The target was an XRE family transcriptional regulator from Paenibacillaceae.

Target sequence: MAKRRFVTNIQEVRKERGMTQQEVGQGFRKPVDITMISRWERGVVRPTATNLLELARVLKINPAKLHFVEDRQDSL

Starting nanobody, numbered sequentially along the chain: QVQLQESGGGLVQAGGSLRLSCAASRSNSILLRNNWYRQPPGMQRELVATIGILGNTKYADSVKGRFTISRDRARNTVYLQMNSLKPEDTGVYYCNARRIDLSRRAYVDYWGQGTQVTVSS

Predicted structure:
Amino acid sequence: MAKRRFVTNIQEVRKERGMTQQEVGQGFRKPVDITMISRWERGVVRPTATNLLELARVLKINPAKLHFVEDRQDSL
Amino acid sequence: QVQLQESGGGLVQAGGSLRLSCAASRSNSILLRNNWYRQPPGMQRELVATIGILGNTKYADSVKGRFTISRDRARNTVYLQMNSLKPEDTGVYYCNARRIDLSRRAYVDYWGQGTQVTVSS
Repeated sequence: MAKRRFVTNIQEVRKERGMTQQEVGQGFRKPVDITMISRWERGVVRPTATNLLELARVLKINPAKLHFVEDRQDSL
Repeated sequence: QVQLQESGGGLVQAGGSLRLSCAASRSNSILLRNNWYRQPPGMQRELVATIGILGNTKYADSVKGRFTISRDRARNTVYLQMNSLKPEDTGVYYCNARRIDLSRRAYVDYWGQGTQVTVSS
């Protein structure tokens, strides 16, 4: 499994909206592959600013409420 | 570094109602989900109710229609309204908050100490 770089609330928001990863990706104006949605949710990579705004629109949430916090293992 | 404190438990007759409260200390953290669990005497802790960050709720089948979880974000407090109580609802009730702890930069589950609910027949 790829190493997590961020802790994020994207998956919690998506599940609460009752959406699949595919539905989220297909909601983008330029559709995003399910693999990239999964990488964002697992915190492997942070979305670009443009993609974060689109993600917030699709998930119907204020973009300021989507969080990506750099994951800091206990050994930092 | 979130402290959770339950209150509102007690002794009640079957058919009665109780409202549990769970107050959270202010902290530098991001809420992901609030839960209520219960531990019946001699049994394992079990999930009773959950409320997500958008306010959607889910309930254990045994409490659907009788229990309601709610949250007041301004007061950092989560509630469990328990109506039509039965003896089988007896147990220690725990609140739980799953959060992103910004100091630790990690997912952390915070737990209260528990409050006793005893439903007499």

All structures and effects described here were predicted by computation and judged at the interface, not measured.

The first trial combined L32R, G52S and L102Q. Bottom line: far poorer predicted binding. In the parent (the best design so far), L32 in CDR1 lay against target N9 and E12, G52 in CDR2 grazed target E16, and L102 in CDR3 rested on target V69. The variant had no reliable pose, so the loss could not be traced to one substitution.

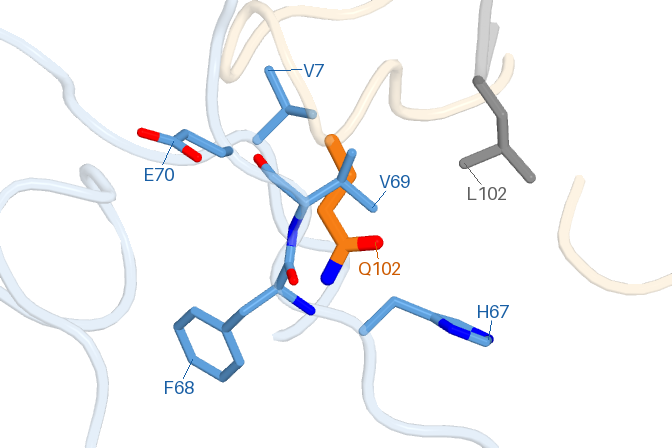
L102Q overlaid on the parent's pose near target H67, V69 and E70, with the old side chain gray, the new one orange and target residues blue. Each close-up shows one of several predicted models, with close polar atoms joined by dashes; the text follows the consensus of the predictions, so the two can differ.

When A106S was introduced in CDR3, the model showed much looser binding. A106 had only brushed target V7, and the serine variant could not be placed with confidence. So faint a contact did not explain the loss.

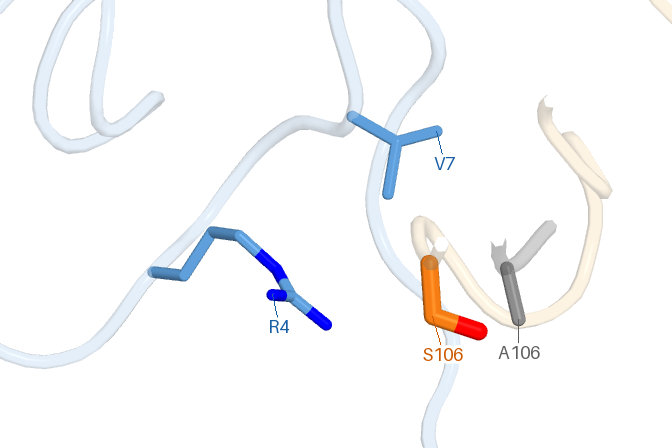
A106S overlaid on the parent's pose beside target R4 and V7.

After G52I, L54F and I100V, the binder showed a large loss in predicted affinity. L54 in CDR2 had lain against target E16 and R17, with a backbone hydrogen bond to E16, while I100 in CDR3 had covered target V7, T8 and V69. Two residues near E16 grew and position 100 shrank, but no dependable pose emerged to separate their effects.

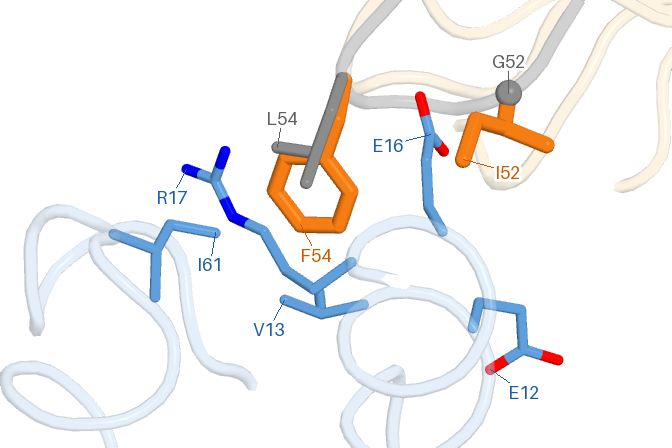
L54F and G52I overlaid on the parent's pose near target V13, E16 and R17.

The verdict on Y107K in CDR3 was improved predicted binding. The tyrosine had touched target R4 and V7 and hydrogen-bonded to the backbone of T8. Lysine gave up R4, kept the other contacts and added a salt bridge to target E12. That charge pairing probably drove the gain, and the variant became the parent.

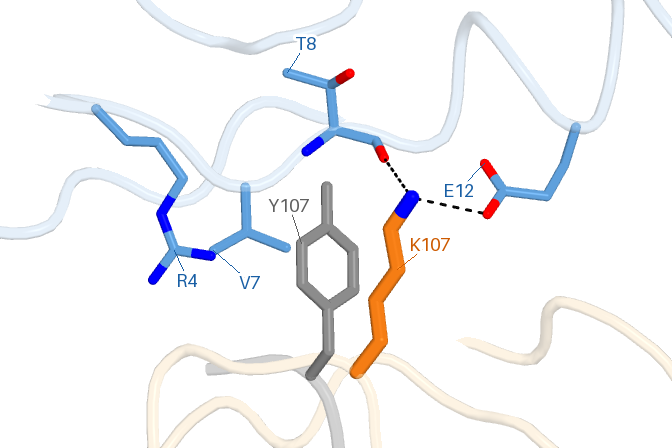
Y107K among target R4, V7, T8 and E12.

Introducing R33K and N56T gave tighter modelled binding, and both were carried forward. Position 33 in CDR1 made no lasting target contact with either residue. At position 56 in CDR2, threonine still lay against target E16 and bonded to it through the binder's backbone, but the hydrogen bond to E16's backbone gave way to one with its side chain. A hydroxyl suits a carboxylate, though this trial alone could not apportion the credit.

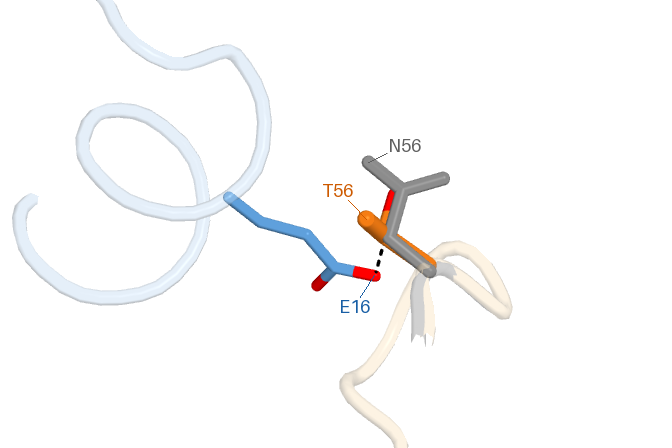
N56T beside target E16.

With G52H, I53H and L54H, predicted affinity fell far below the parent's. The backbones of binder I53 and L54 had both bonded to target E16, and L54 by now reached target I61 as well as E16 and R17. Three consecutive rings may have distorted this turn of CDR2, but the pose was too uncertain to tell.

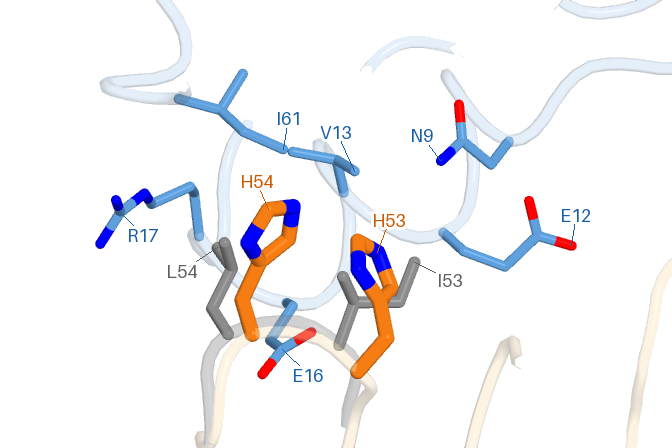
L54H and I53H overlaid on the parent's pose near target V13, E16, R17 and I61.

I100F came down to much poorer predicted binding. Isoleucine had spanned target V7, T8 and V69, whereas phenylalanine touched R4 and V7. Binder L102 also lost target V69, R105 its bond to the E70 backbone, and K107 its contact with V7. The ring seemed to unseat CDR3, outweighing new contacts made by binder I30, I53 and L54.

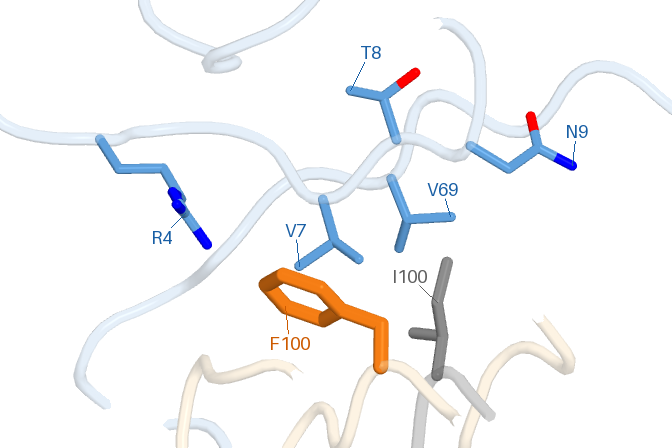
I100F among target R4, V7, T8 and V69.

When G52N went in, the model showed far looser binding. Asparagine touched and hydrogen-bonded to target E16, which glycine had only grazed, and binder R105 gained contact with target E70. However, binder I53 and L54 both lost their backbone bonds to E16, and L54 no longer lay against it. The new side chain apparently displaced a better arrangement.

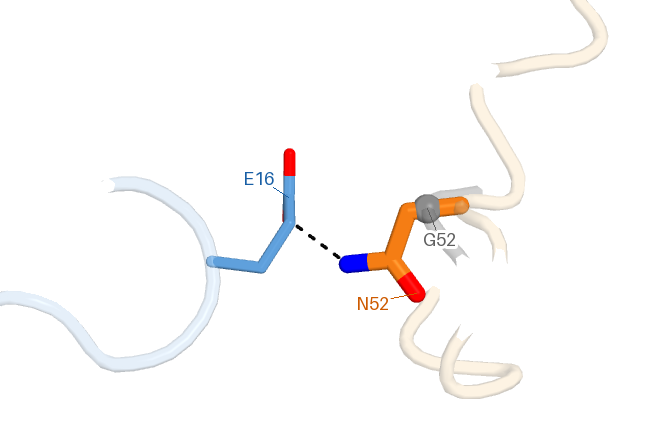
G52N beside target E16.

After I53S and K107T, the binder showed a steep drop in predicted affinity. S53 kept the backbone bond to target E16. T107 only skimmed target V7 and lost both the T8 bond and the E12 salt bridge, probably for lack of reach and charge. Binder K33 paired with E12 instead, without rescuing the design.

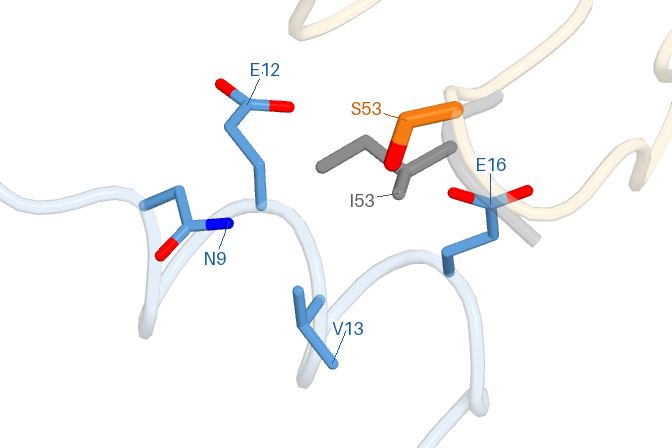
I53S near target N9, E12, V13 and E16.

The result of I30V and L32M, both in CDR1, was much poorer predicted binding. V30 still met target H67, as isoleucine had, while M32 kept target E12 but lost N9. These modest contact changes did not fully explain the outcome.

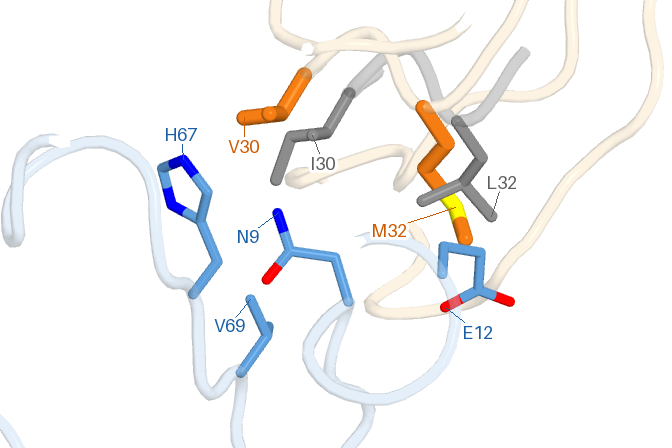
L32M and I30V near target N9, E12 and H67.

Introducing G55Q in CDR2 left modelled binding about steady. Position 55 bonded to target E16 through its backbone, which glutamine could do as well as glycine. Binder I53 picked up a contact with target N9, but the parent was retained.

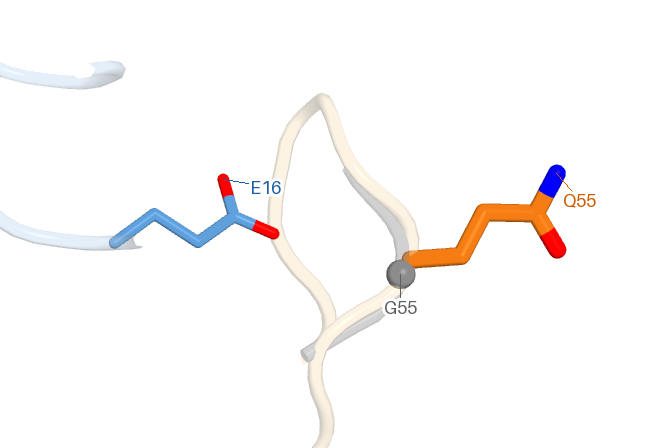
G55Q beside target E16.

With the reversion T56N, predicted affinity fell well short of the parent's. The pose shifted: position 56 lost its hold on target E16 and made a backbone bond to target Q73, while binder R105 lost its bond to the E70 backbone. Asparagine had bonded to E16 in earlier designs, so its disadvantage may have depended on the surrounding sequence, but here threonine was clearly favored.

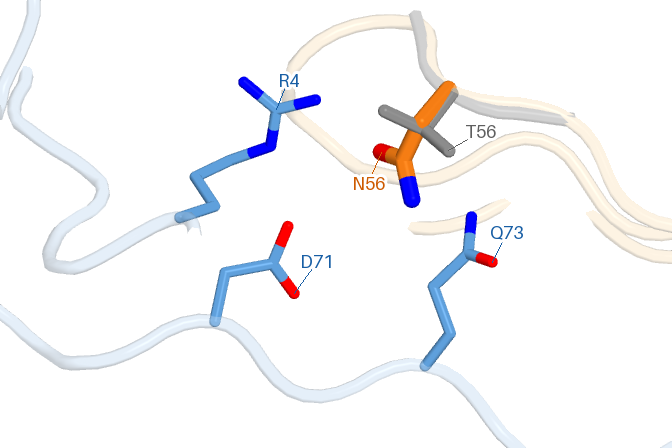
T56N, with the parent overlaid on the new pose, near target R4, D71 and Q73.

Bottom line on I30E, G52K and R105H: poorer predicted binding. E30 added a hydrogen bond to target H67, and K52 lay against target E16. In CDR3, H105 kept target D71 and the E70 backbone bond, traded V69 and the like-charged R72 for contact with E70, and bonded to Q73. Binder I53 gained target V13, while binder framework R73 approached target K65, a possible repulsion. The contacts singled out no cause.

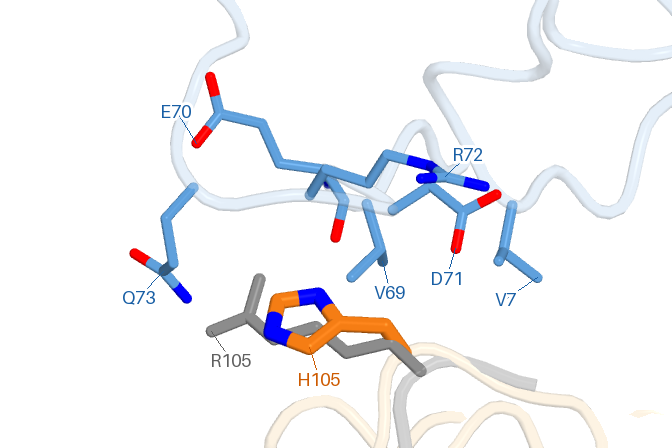
R105H among target V69, E70, D71, R72 and Q73.

When L54Y and R105V were introduced, the model showed much looser binding and a shifted pose. Y54 kept leucine's contacts with target E16, R17 and I61. V105 touched target V7, V69 and D71 but could not make arginine's bond to the E70 backbone. That lost bond or the bulkier tyrosine could have been responsible.

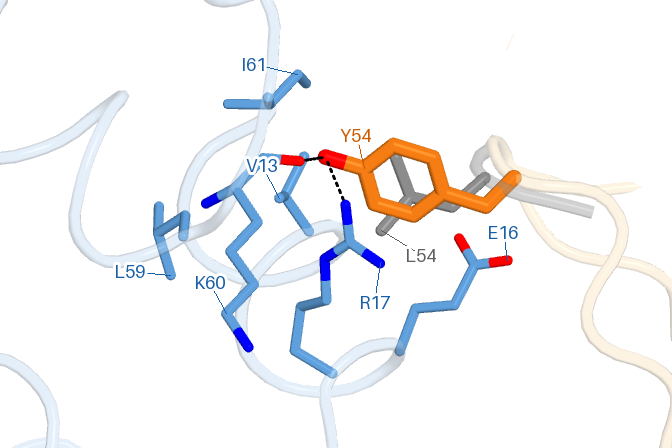
L54Y near target E16, R17 and I61.

After I30L and K107S, the binder showed a large loss in predicted affinity. L30 still rested on target H67. S107 hardly reached target V7 and lost the T8 bond and E12 salt bridge, and binder L32 also slipped off E12. As with threonine, a short neutral residue at 107 was the likely, though not isolated, cause.

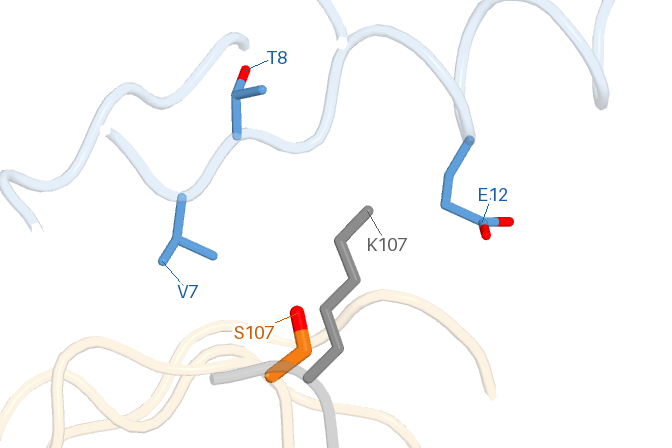
K107S near target V7, T8 and E12.

The verdict on N34D, G55Q and S103R was improved predicted binding, and this variant became the parent. Q55 kept the backbone bond to target E16, while positions 34 in CDR1 and 103 in CDR3 had no persistent target contact before or after. G55Q alone had been neutral, so the gain presumably involved the other substitutions or the combination. The contacts did not explain it.

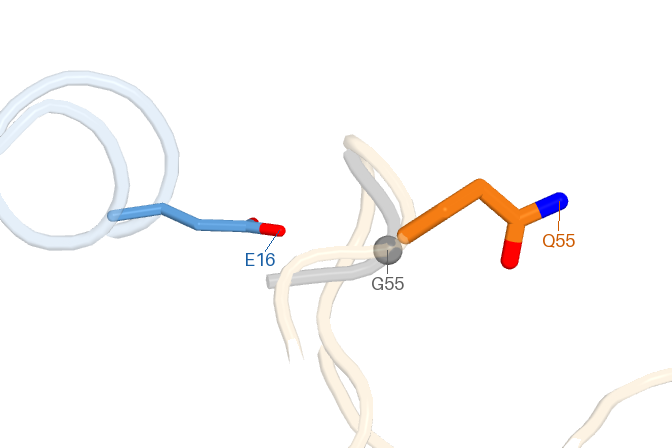
G55Q next to target E16.

Introducing L54G, I100V and R105Q gave far looser modelled binding, with no trustworthy pose. Glycine removed the side chain that had met target E16, R17 and I61, and valine shortened the one covering V7, T8 and V69. Glutamine replaced the arginine bonded to the E70 backbone. Weakening both loops at once was a plausible cause.

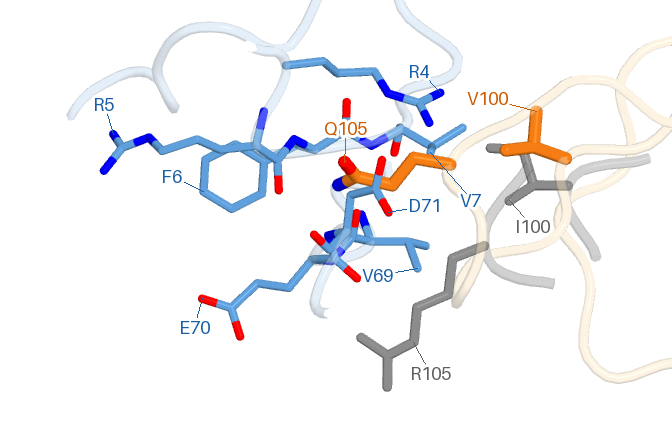
R105Q and I100V overlaid on the parent's pose near target V7, V69, E70 and D71.

With T56K, predicted affinity was roughly level with that of the parent, which was kept. Lysine still lay against target E16 and retained the backbone bond, but lost threonine's side-chain bond. That bond therefore seemed dispensable, perhaps because a positive charge near the glutamate compensated.

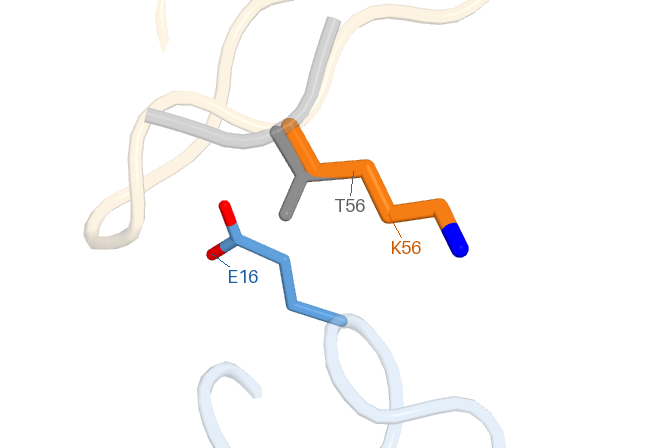
T56K beside target E16.

L32H and A106T came down to much poorer predicted binding. H32 touched and hydrogen-bonded to target E12 but lost N9. T106, like alanine, only brushed target V7, yet binder I100 lost target V69. Either substitution could have disturbed the fit.

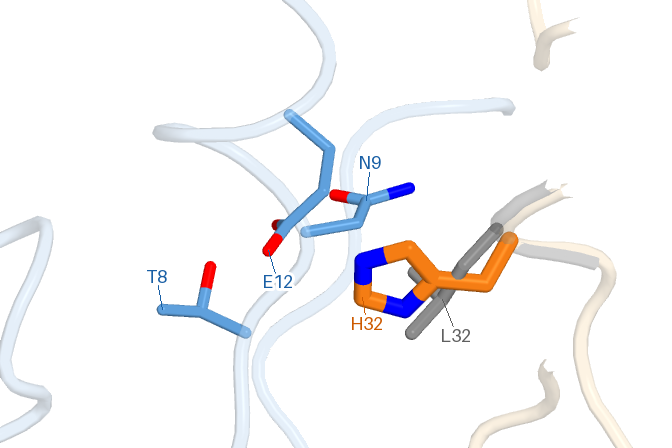
L32H near target T8, N9 and E12.

The best design carried R33K, N34D, G55Q, N56T, S103R and Y107K. It had a confidently modelled interface and was predicted to bind far better than the start.

Final sequence: QVQLQESGGGLVQAGGSLRLSCAASRSNSILLKDNWYRQPPGMQRELVATIGILQTTKYADSVKGRFTISRDRARNTVYLQMNSLKPEDTGVYYCNARRIDLRRRAKVDYWGQGTQVTVSS

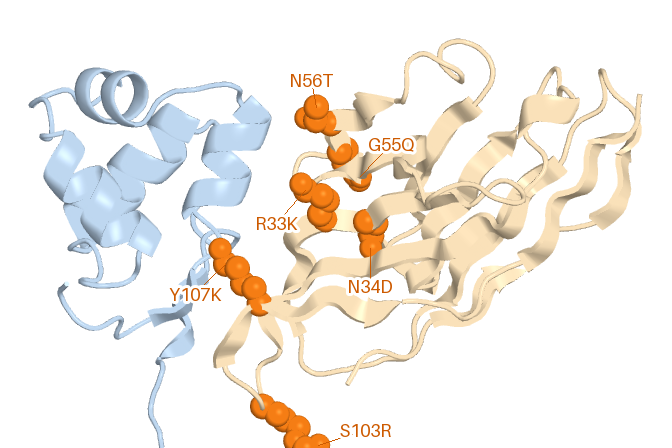
The final complex, with the target pale blue, the binder pale orange and side chains that differ from the start as orange spheres.

For this target, the predictions favored a CDR2 turn whose backbone, from position 53 to 56, bonded to the helical residue E16. They favored glycine at 52, isoleucine at 53, leucine at 54 against target R17 and I61, and threonine or lysine at 56. Position 55 accepted glycine or glutamine.

In CDR3, they favored aliphatic I100 and L102 on the target's strands at V7, T8 and V69, arginine at 105 bonded to the E70 backbone, and alanine at 106. Position 107 did best with a long, positive side chain reaching both the T8 backbone and E12. In CDR1, the preferred residues were aliphatic I30 on target H67 and L32 across N9 and E12, although neither position was changed alone.

The predictions argued against a side chain at 52, phenylalanine at 100, serine at 106 and, in the later background, asparagine at 56. Designs with short neutral residues at 107 or rings at 54 also fared badly, though always alongside other substitutions. An added hydrogen bond was not favored when it cost the existing hold on target E16.